# Designing a minibinder against a DUF4198 domain-containing protein

The target is a DUF4198 domain-containing protein from Photobacterium.

Target sequence: MTFKQASIAVLMLSASSLSWADIRIIDTQSGSWVKVTEQGKPAANARVSVSNPANRGKVYKTNEHGEVFIPLYTRHSSTLTYSILTEEWNEYSKRSLHTDSFD

Starting binder sequence: SHELEELVEELLAFMARKYPDFFERVERDPEAYQDLYDIAEEFVEDNYPDLSPEEVEALAYEVHDEFFDLLENAEEELIAAFEEARRRQ

Backbone model:
């Protein structure tokens, strides 16, 4: 294999190792439901965290359907960042508005 | 897809018959949303009895995923469709 052919193969392998996920968030008065799909399949046992200060240091794990409920401890509405680490060691994030019904 | 949207409409009708209080339940207890996957499986089993267990699981997942997407992006429209389906009972 020539150096040029090996470089092309590495690029093709790198591109084929790229991952994608859909992160869906349902906001509720007491928290959020997070659903993670990776490569079209449920991302079970994914580690989810949220930027809300009261939830700092807490990690939530998705179930067999890629879903987890995150209780949100806040007194006002804010845009939160959800950070996801899947079992495949791929990282994703999504921002979503949390609306507090008392805010 | 068009076919998946039609399945979600059928799921809403199924839920309106079998689980008419579903959205009141989730308003009181948001963790009840975890029941949606099992409800989607029940819908598929009841309406497509010739499917293998693997086919049921795959179709229920697709229908559930579309339903969850609508909850994120079009919740008010989805709930209105559910209420309309309840009125037709």
């Amino acid at each position: 294999m020539t150096f040029k052919q090996a470089s092309i193969a590495v690029l093709m392998l790198s591109a084929s190792s790229l991952s994608w996920a859909d992160i869906r968030i349902i906001d509720t008065q007491s928290g959020s439901w997070v659903k993670v799909t990776e490569q079209g399949k449920p991302a079970a046992n994914a580690r989810v965290s949220v930027s809300n200060p009261a939830n700092r240091g807490k990690v939530y794990k998705t179930n067999e359907h890629g879903e987890v409920f995150i209780p949100l401890y806040t007194r006002h509405s804010s845009t939160l960042t959800y950070s996801i680490l899947t079992e495949e060691w791929n990282e994703y994030s999504k921002r979503s508005l949390h609306t507090d019904s008392f805010d | 897809s068009h076919e998946l949207e039609e399945l979600v409409e059928e799921l809403l009708a199924f839920m309106a018959r079998k689980y008419p209080d579903f959205f009141e339940r989730v308003e009181r207890d948001p963790e009840a949303y975890q029941d949606l996957y099992d409800i989607a499986e029940e819908f598929v089993e009841d309406n497509y009895p010739d499917l293998s267990p693997e086919e049921v699981e795959a179709l229920a997942y697709e229908v559930h995923d579309e339903f969850f997407d609508l909850l994120e992006n079009a919740e008010e429209e989805l709930i209105a469709a559910f209420e309309e389906a309840r009125r037709r009972q």

Every structure and effect described here comes from computer prediction, not from measurement.

## Helix 3 and target Phe69

The first variant makes the edit E31M in the binder's helix 3, where Glu31 lies against target Phe69. Its predicted grip on the target is looser than before. No reliable pose emerges, so there are no new contacts to inspect. Methionine might seem a natural partner for an aromatic ring, but added hydrophobicity evidently is not enough here. The starting design remains the incumbent, the best design so far.

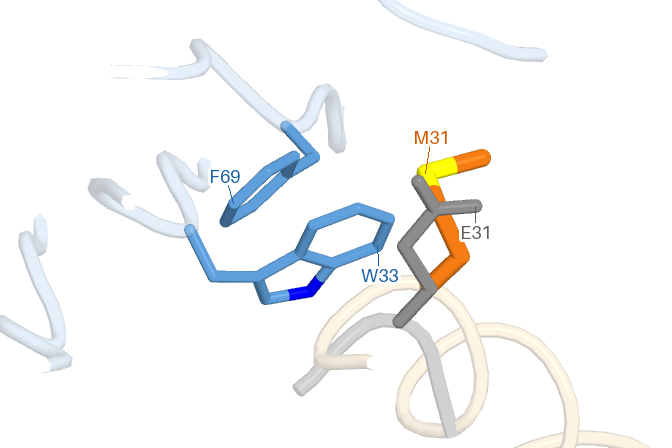
E31M is shown near target Trp33 and Phe69, with the old side chain in gray, the new one in orange and target residues in blue. Dashes in these pictures mark polar contacts in a single prediction; only those that persist from model to model count as bonds in the text.

P30Y changes the neighboring position. Binder Pro30 rests on target Thr28 and Phe69 and makes a backbone hydrogen bond to target Trp33. The mutation is predicted to compromise affinity, and it is dropped. The binder's placement becomes uncertain. Proline is compact and restricts the backbone, so it may hold this part of helix 3 in a shape that tyrosine cannot maintain.

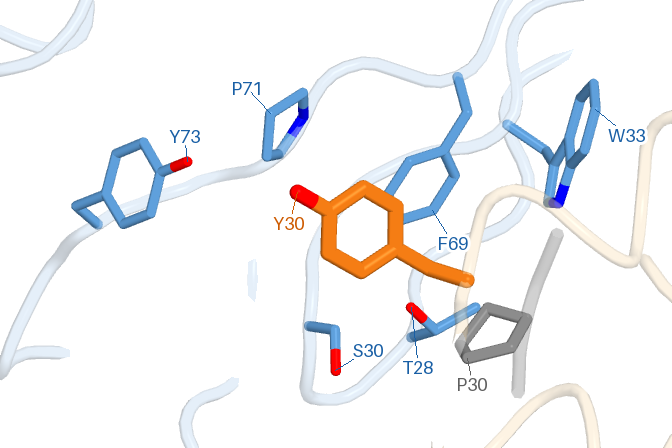
P30Y is shown with target Thr28, Trp33, Phe69 and nearby residues.

## Helix 4 along the target's strands

E66R and D69E arrive together in helix 4. Binder Glu66 has no lasting contact with the target, while binder Asp69 packs against target Arg24 and forms a salt bridge with it. Once both edits are made, the predicted interaction is strengthened, and this variant becomes the incumbent. Arg66 also makes no lasting contact. Glu69 still lies against Arg24, although the salt bridge is absent from this model and returns in later ones. Glutamate keeps the negative charge and adds reach, which may suit a long arginine partner, but neither edit can be credited alone.

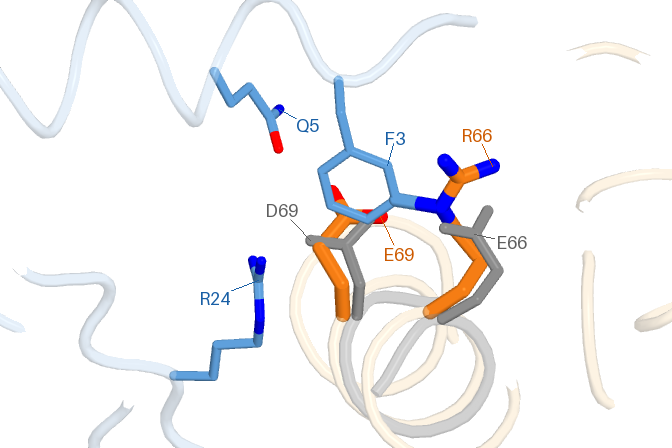
D69E and E66R are shown with target Arg24, Phe3 and Gln5.

The next variant combines Y61F with A74H. Binder Tyr61, in helix 4, touches target Lys35 and Pro42 and hydrogen-bonds to Thr37; binder Ala74 sits in a loop with no regular target contact. Under these edits, the interface is expected to become stronger, and both are carried forward. Phe61 gives up the hydrogen bond and packs against target Thr37, Gly40, Lys41 and Pro42, while His74 gains no steady partner. Losing the hydroxyl may let the ring settle against this target loop, though a contribution from His74 cannot be excluded.

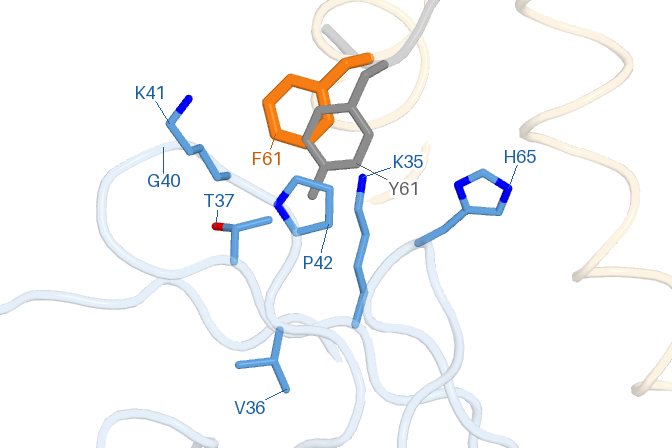
Y61F is shown among target residues including Lys35, Thr37, Gly40, Lys41 and Pro42.

## Helices 3 and 4 around target Trp33 and Arg24

P30E and Q34K put two charges into helix 3. Binder Pro30 contacts target Thr28, Trp33 and Phe69, and binder Gln34 leans on Trp33. The predicted effect on binding is a large impairment, so the incumbent stays. The model finds no dependable arrangement for the pair of proteins. Losing proline again is a plausible cause, but a lysine beside the target's tryptophan may also contribute.

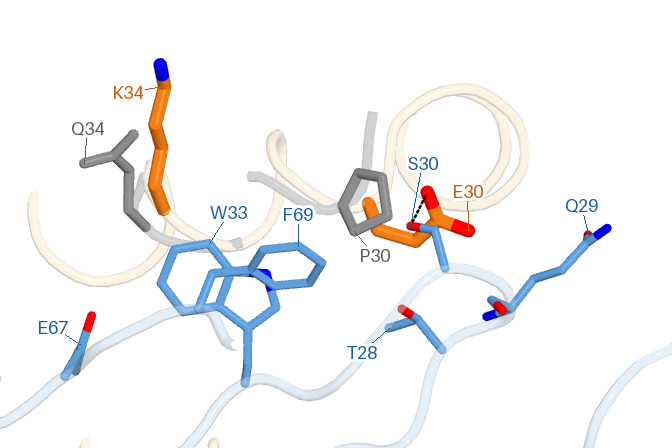
P30E and Q34K are shown near target Thr28, Trp33, Glu67 and Phe69.

Y33W and F61Y alter two aromatic residues of the binder. Tyr33 lies on target Ile26, Thr28 and Trp33, and Phe61 lies on target Thr37 and the loop from Gly40 to Pro42. This variant's modelled grip is far looser than before, and it is set aside. It has no well-defined pose. Earlier designs docked with tyrosine at position 61, which casts suspicion on the bulkier tryptophan at position 33, although that edit is not tested alone.

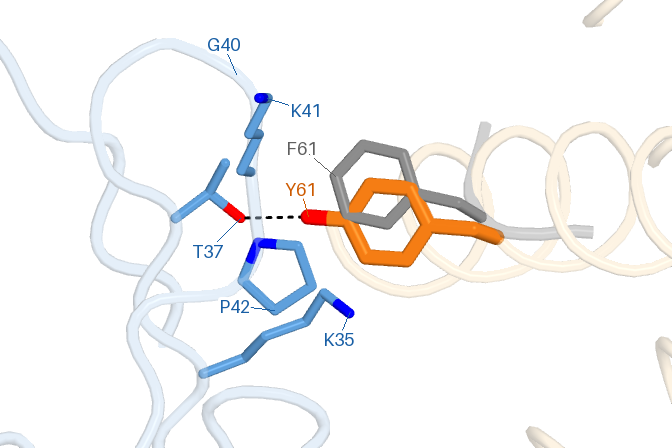
F61Y is shown with target Lys35, Thr37, Gly40, Lys41 and Pro42.

E69F and E72K replace two acids in helix 4. In the incumbent, binder Glu69 forms a salt bridge with target Arg24. Binder Glu72 packs on target Arg24 and Ile25, hydrogen-bonds to the Ile25 backbone and pairs with Lys94. The double mutation is predicted to compromise affinity severely and is discarded. No convincing complex is obtained. The likely reason is electrostatic: two negative charges disappear from beside Arg24 and Lys94, and a positive one takes their place.

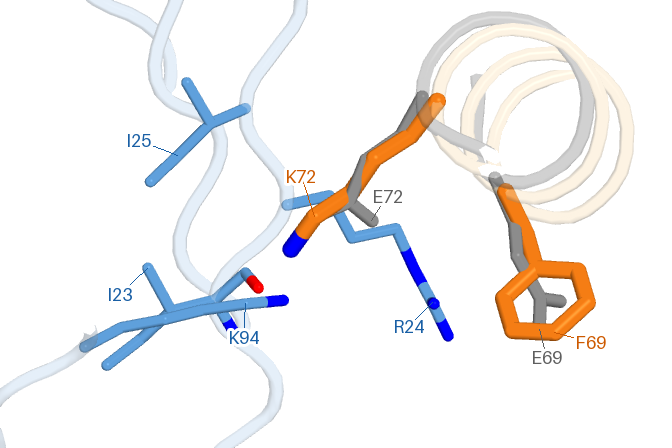
E72K and E69F are shown near target Arg24, Ile25 and Lys94, with the variant laid onto the earlier design's pose.

P30L and E72A touch both helices. Binder Pro30 sits against target Thr28, Trp33 and Phe69, while binder Glu72 engages Arg24, Ile25 and Lys94. Once these edits are made, the computed interaction is badly undermined, and the incumbent is retained. The binder adopts a different pose, with Leu30 against target Ser30 and Pro71, and Ala72 against target Thr28. The two original residues probably help fix the binder's position, and the new contacts appear to be a poor substitute.

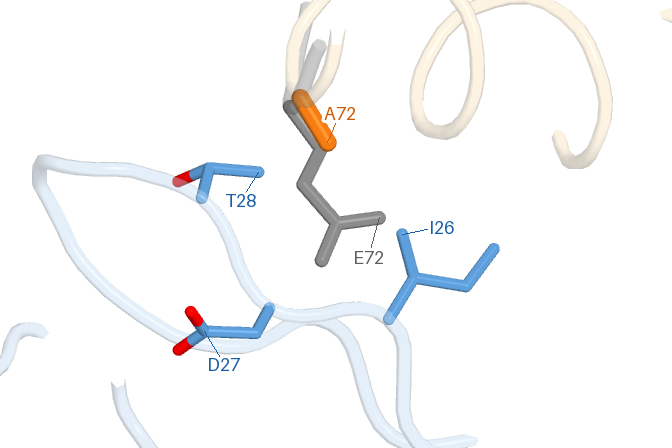
E72A is shown with target Ile26, Asp27 and Thr28, with the old binder laid onto the new pose.

E31P and Q34H both fall in helix 3, where binder Glu31 touches target Phe69 and binder Gln34 touches target Trp33. Under this pair, the interface is predicted to become weaker, so neither edit is kept. Pro31 and His34 retain those same partners, but binder Pro30 loses its backbone hydrogen bond to target Trp33. A second consecutive proline could distort the local backbone, or histidine could shift the packing. Either way, an edit can preserve its own contacts while disturbing a neighbor's.

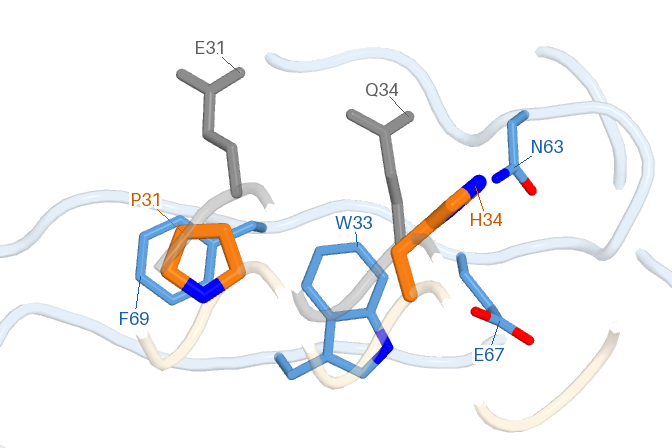
Q34H and E31P are shown with target Trp33, Asn63, Glu67 and Phe69.

H64N is a single edit in helix 4. Binder His64 packs on target Lys35 and hydrogen-bonds to both Lys35 and Glu67. The prediction for binding is a major impairment, and histidine stays. The variant cannot be placed on the target with confidence. Asparagine can also donate and accept hydrogen bonds, so the result suggests that the histidine ring's reach and packing surface matter as well as its polarity.

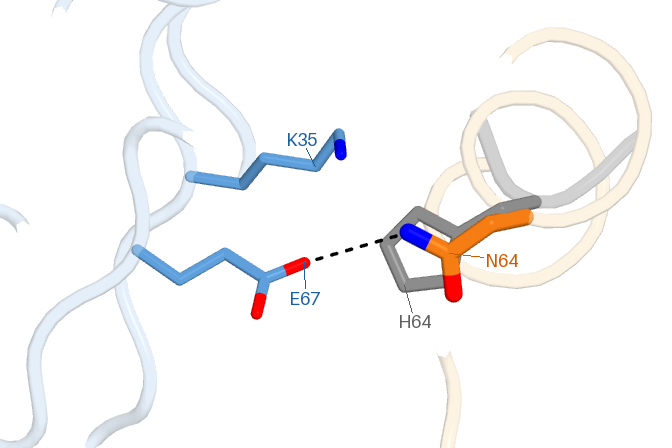
H64N is shown beside target Lys35 and Glu67.

H2S is paired with Y37E. Binder His2, in helix 1, has no persistent target contact, whereas binder Tyr37, in helix 3, rests against target His65. The variant's expected grip is much looser than the incumbent's, and it goes no further. Its binding geometry is unresolved. Y37E is the likelier cause, since it removes an aromatic contact and brings an acid near target Glu67, but the two edits are not separated.

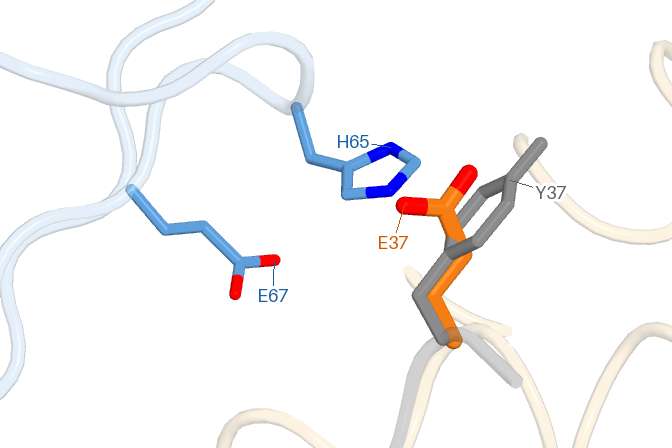
Y37E is shown with target His65 and Glu67.

F68L and E72Q are chemically modest edits in helix 4. Binder Phe68 spans target Arg24, Ile25, Ile26, Trp33 and Lys35, and binder Glu72 links the Ile25 backbone with Lys94. Together the mutations are predicted to compromise affinity heavily, and both are rejected. No trustworthy pose remains. Leucine offers less surface than phenylalanine, and glutamine cannot form a salt bridge, so either loss could explain the result.

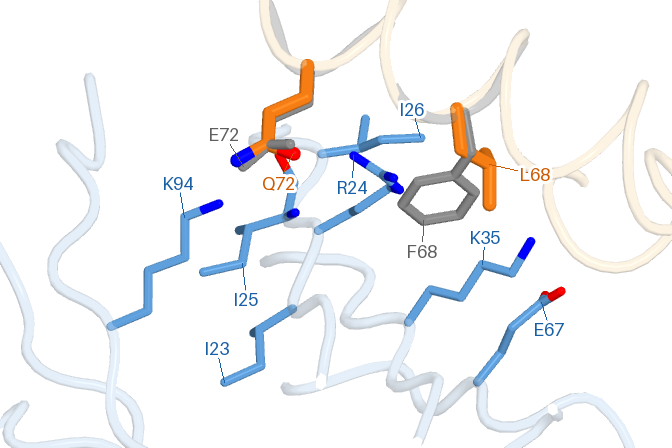
E72Q and F68L are shown near target Arg24, Ile25, Ile26, Lys35 and Lys94, with the variant laid onto the earlier design's pose.

## Helix 3 and the helix 4–5 region

E31S shortens binder Glu31, the residue lying against target Phe69. Once it is made, the modelled interaction is undermined, leaving the incumbent unchanged. Ser31 no longer packs on Phe69 and only grazes target Trp33. Lost reach may contribute, but the longer methionine also fared worse, and proline kept the contact in another weaker variant. Glutamate's combination of length and charge may be what suits this position.

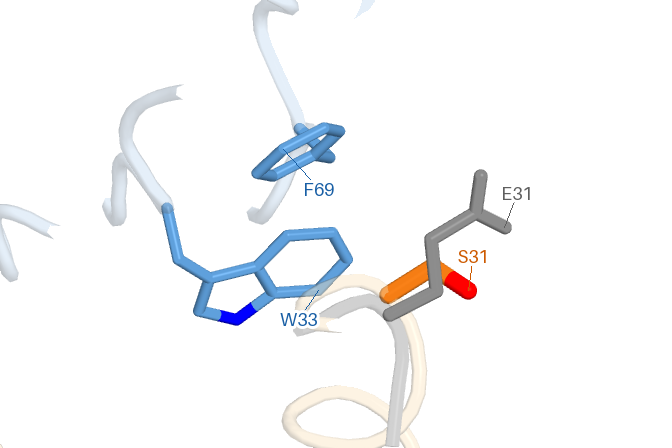
E31S is shown with target Trp33 and Phe69.

A13E and Q34G come next. Binder Ala13, in helix 1, makes no sustained target contact, and binder Gln34 packs against target Trp33. Under these edits, the interface is predicted to become much stronger, and the variant takes over as incumbent. Glu13 has no steady partner, Gly34 only brushes Trp33, and binder His64 loses its hydrogen bond to target Glu67. These contacts do not explain the gain. Glycine usually destabilizes a helix, but here it may leave room for a closer fit, consistent with the poorer variants carrying lysine or histidine at this position. An indirect effect of Glu13 is also possible.

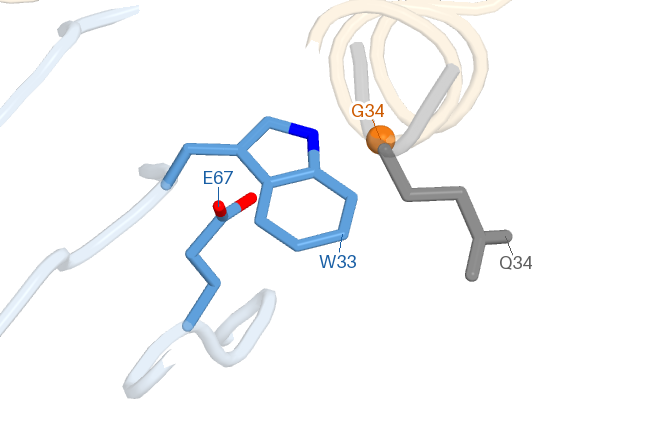
Q34G is shown with target Trp33 and Glu67.

E75K reverses a charge in helix 5, where binder Glu75 has no stable contact with the target. The computed effect on binding is an improvement, and the edit joins the incumbent. Lys75 forms a hydrogen bond to the backbone of target Asp27. Lysine's long side chain can donate to a backbone carbonyl, which glutamate cannot, and its positive charge may be more welcome near an aspartate. Because the edit is made alone, the gain can be assigned to it.

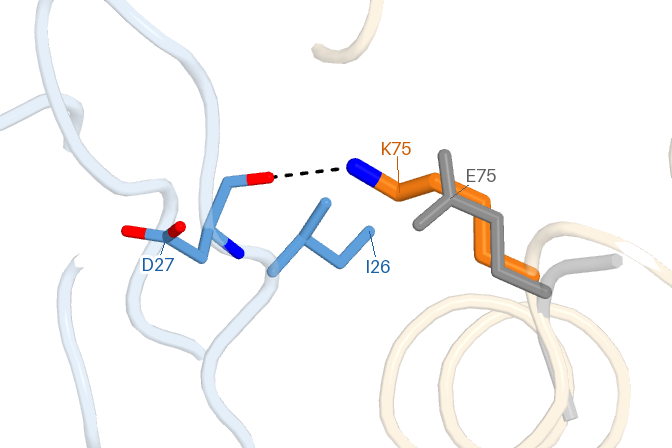
E75K is shown with target Ile26 and Asp27.

E31L and Y33K change two contacts in helix 3: binder Glu31 on target Phe69, and binder Tyr33 on target Ile26, Thr28 and Trp33. The variant's predicted grip is far looser than before, so it is not adopted. The model settles on no clear pose. Lysine replaces a broad ring with a flexible, charged chain on a largely nonpolar patch, which is probably costly. Leucine may add to the loss, since every other variant that replaces Glu31 also fares worse.

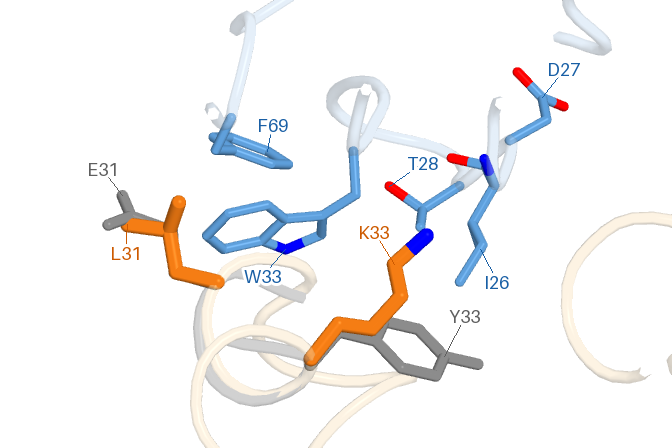
E31L and Y33K are shown near target Ile26, Thr28, Trp33 and Phe69, with the variant laid onto the earlier design's pose.

E72I places a branched hydrophobic residue in helix 4. Binder Glu72 packs on target Arg24 and Ile25, hydrogen-bonds to the Ile25 backbone and forms a salt bridge with Lys94. The mutation is predicted to compromise affinity sharply, and the incumbent stands. Ile72 keeps the packing but loses both polar interactions. Elsewhere in the binder, Phe68 loses contact with target Ile25, Glu69 stops packing on Arg24, and Lys75 loses its bond to Asp27. Hydrogen bonds gained from binder His64 to target Glu67, and from binder Asp65 to target Arg24 through a backbone group, do not compensate. Together with the lysine, alanine and glutamine variants, this suggests that the carboxylate at position 72 anchors this end of the interface.

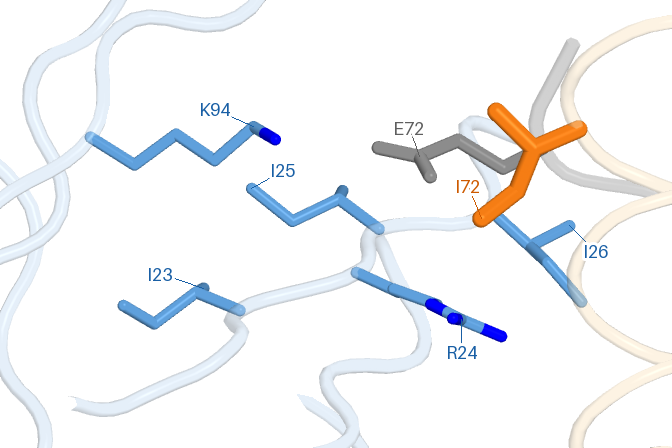
E72I is shown with target Ile23, Arg24, Ile25, Ile26 and Lys94.

## The complete interface

The best design overall is the incumbent established by E75K. It carries A13E, Q34G, Y61F, E66R, D69E, A74H and E75K, has a confidently modelled interface, and is predicted to bind far better than the starting design.

Final binder sequence: SHELEELVEELLEFMARKYPDFFERVERDPEAYGDLYDIAEEFVEDNYPDLSPEEVEALAFEVHDRFFELLENHKEELIAAFEEARRRQ

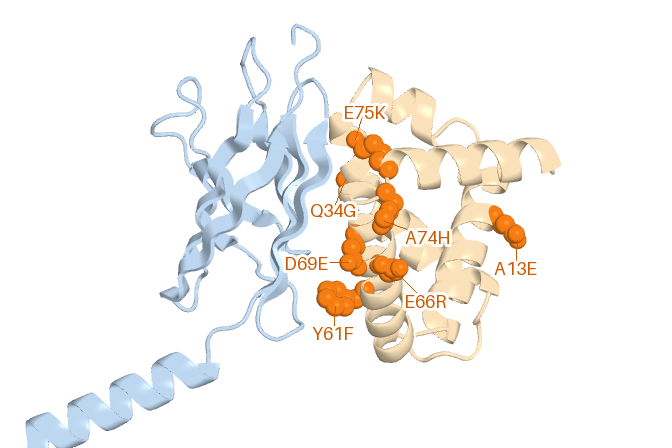
The final complex is shown with the target in pale blue, the binder in pale orange and the side chains that differ from the start as orange spheres.

The predictions favor a binder that covers the target's strands with rings and meets their basic residues with acids. Binder Tyr33 and Phe68, joined by Leu71, cover the patch around target Ile26 and Trp33. Binder Phe61 lies against target Thr37, Gly40 and Pro42, and binder Tyr37 against target His65. Most of these positions are varied only in pairs, so their individual importance is inferred.

On the polar side, the models favor binder Asp65, Glu69 and Glu72 facing target Arg24, Lys35 and Lys94, with Glu72 also bonding to the Ile25 backbone. Single edits support glutamate at position 72, histidine at 64 against target Lys35, and lysine at 75 beside target Asp27. In helix 3, they support Pro30 and Glu31 against target Phe69, while glycine at position 34 is favored only in company with Glu13.

The changes to avoid, on these predictions, are replacing Pro30, Glu31 or His64, removing the charge at position 72, and probably altering the rings at positions 33, 37 and 68. Extra hydrophobicity is no general remedy: this target appears to favor well-fitted rings with specific polar partners around them.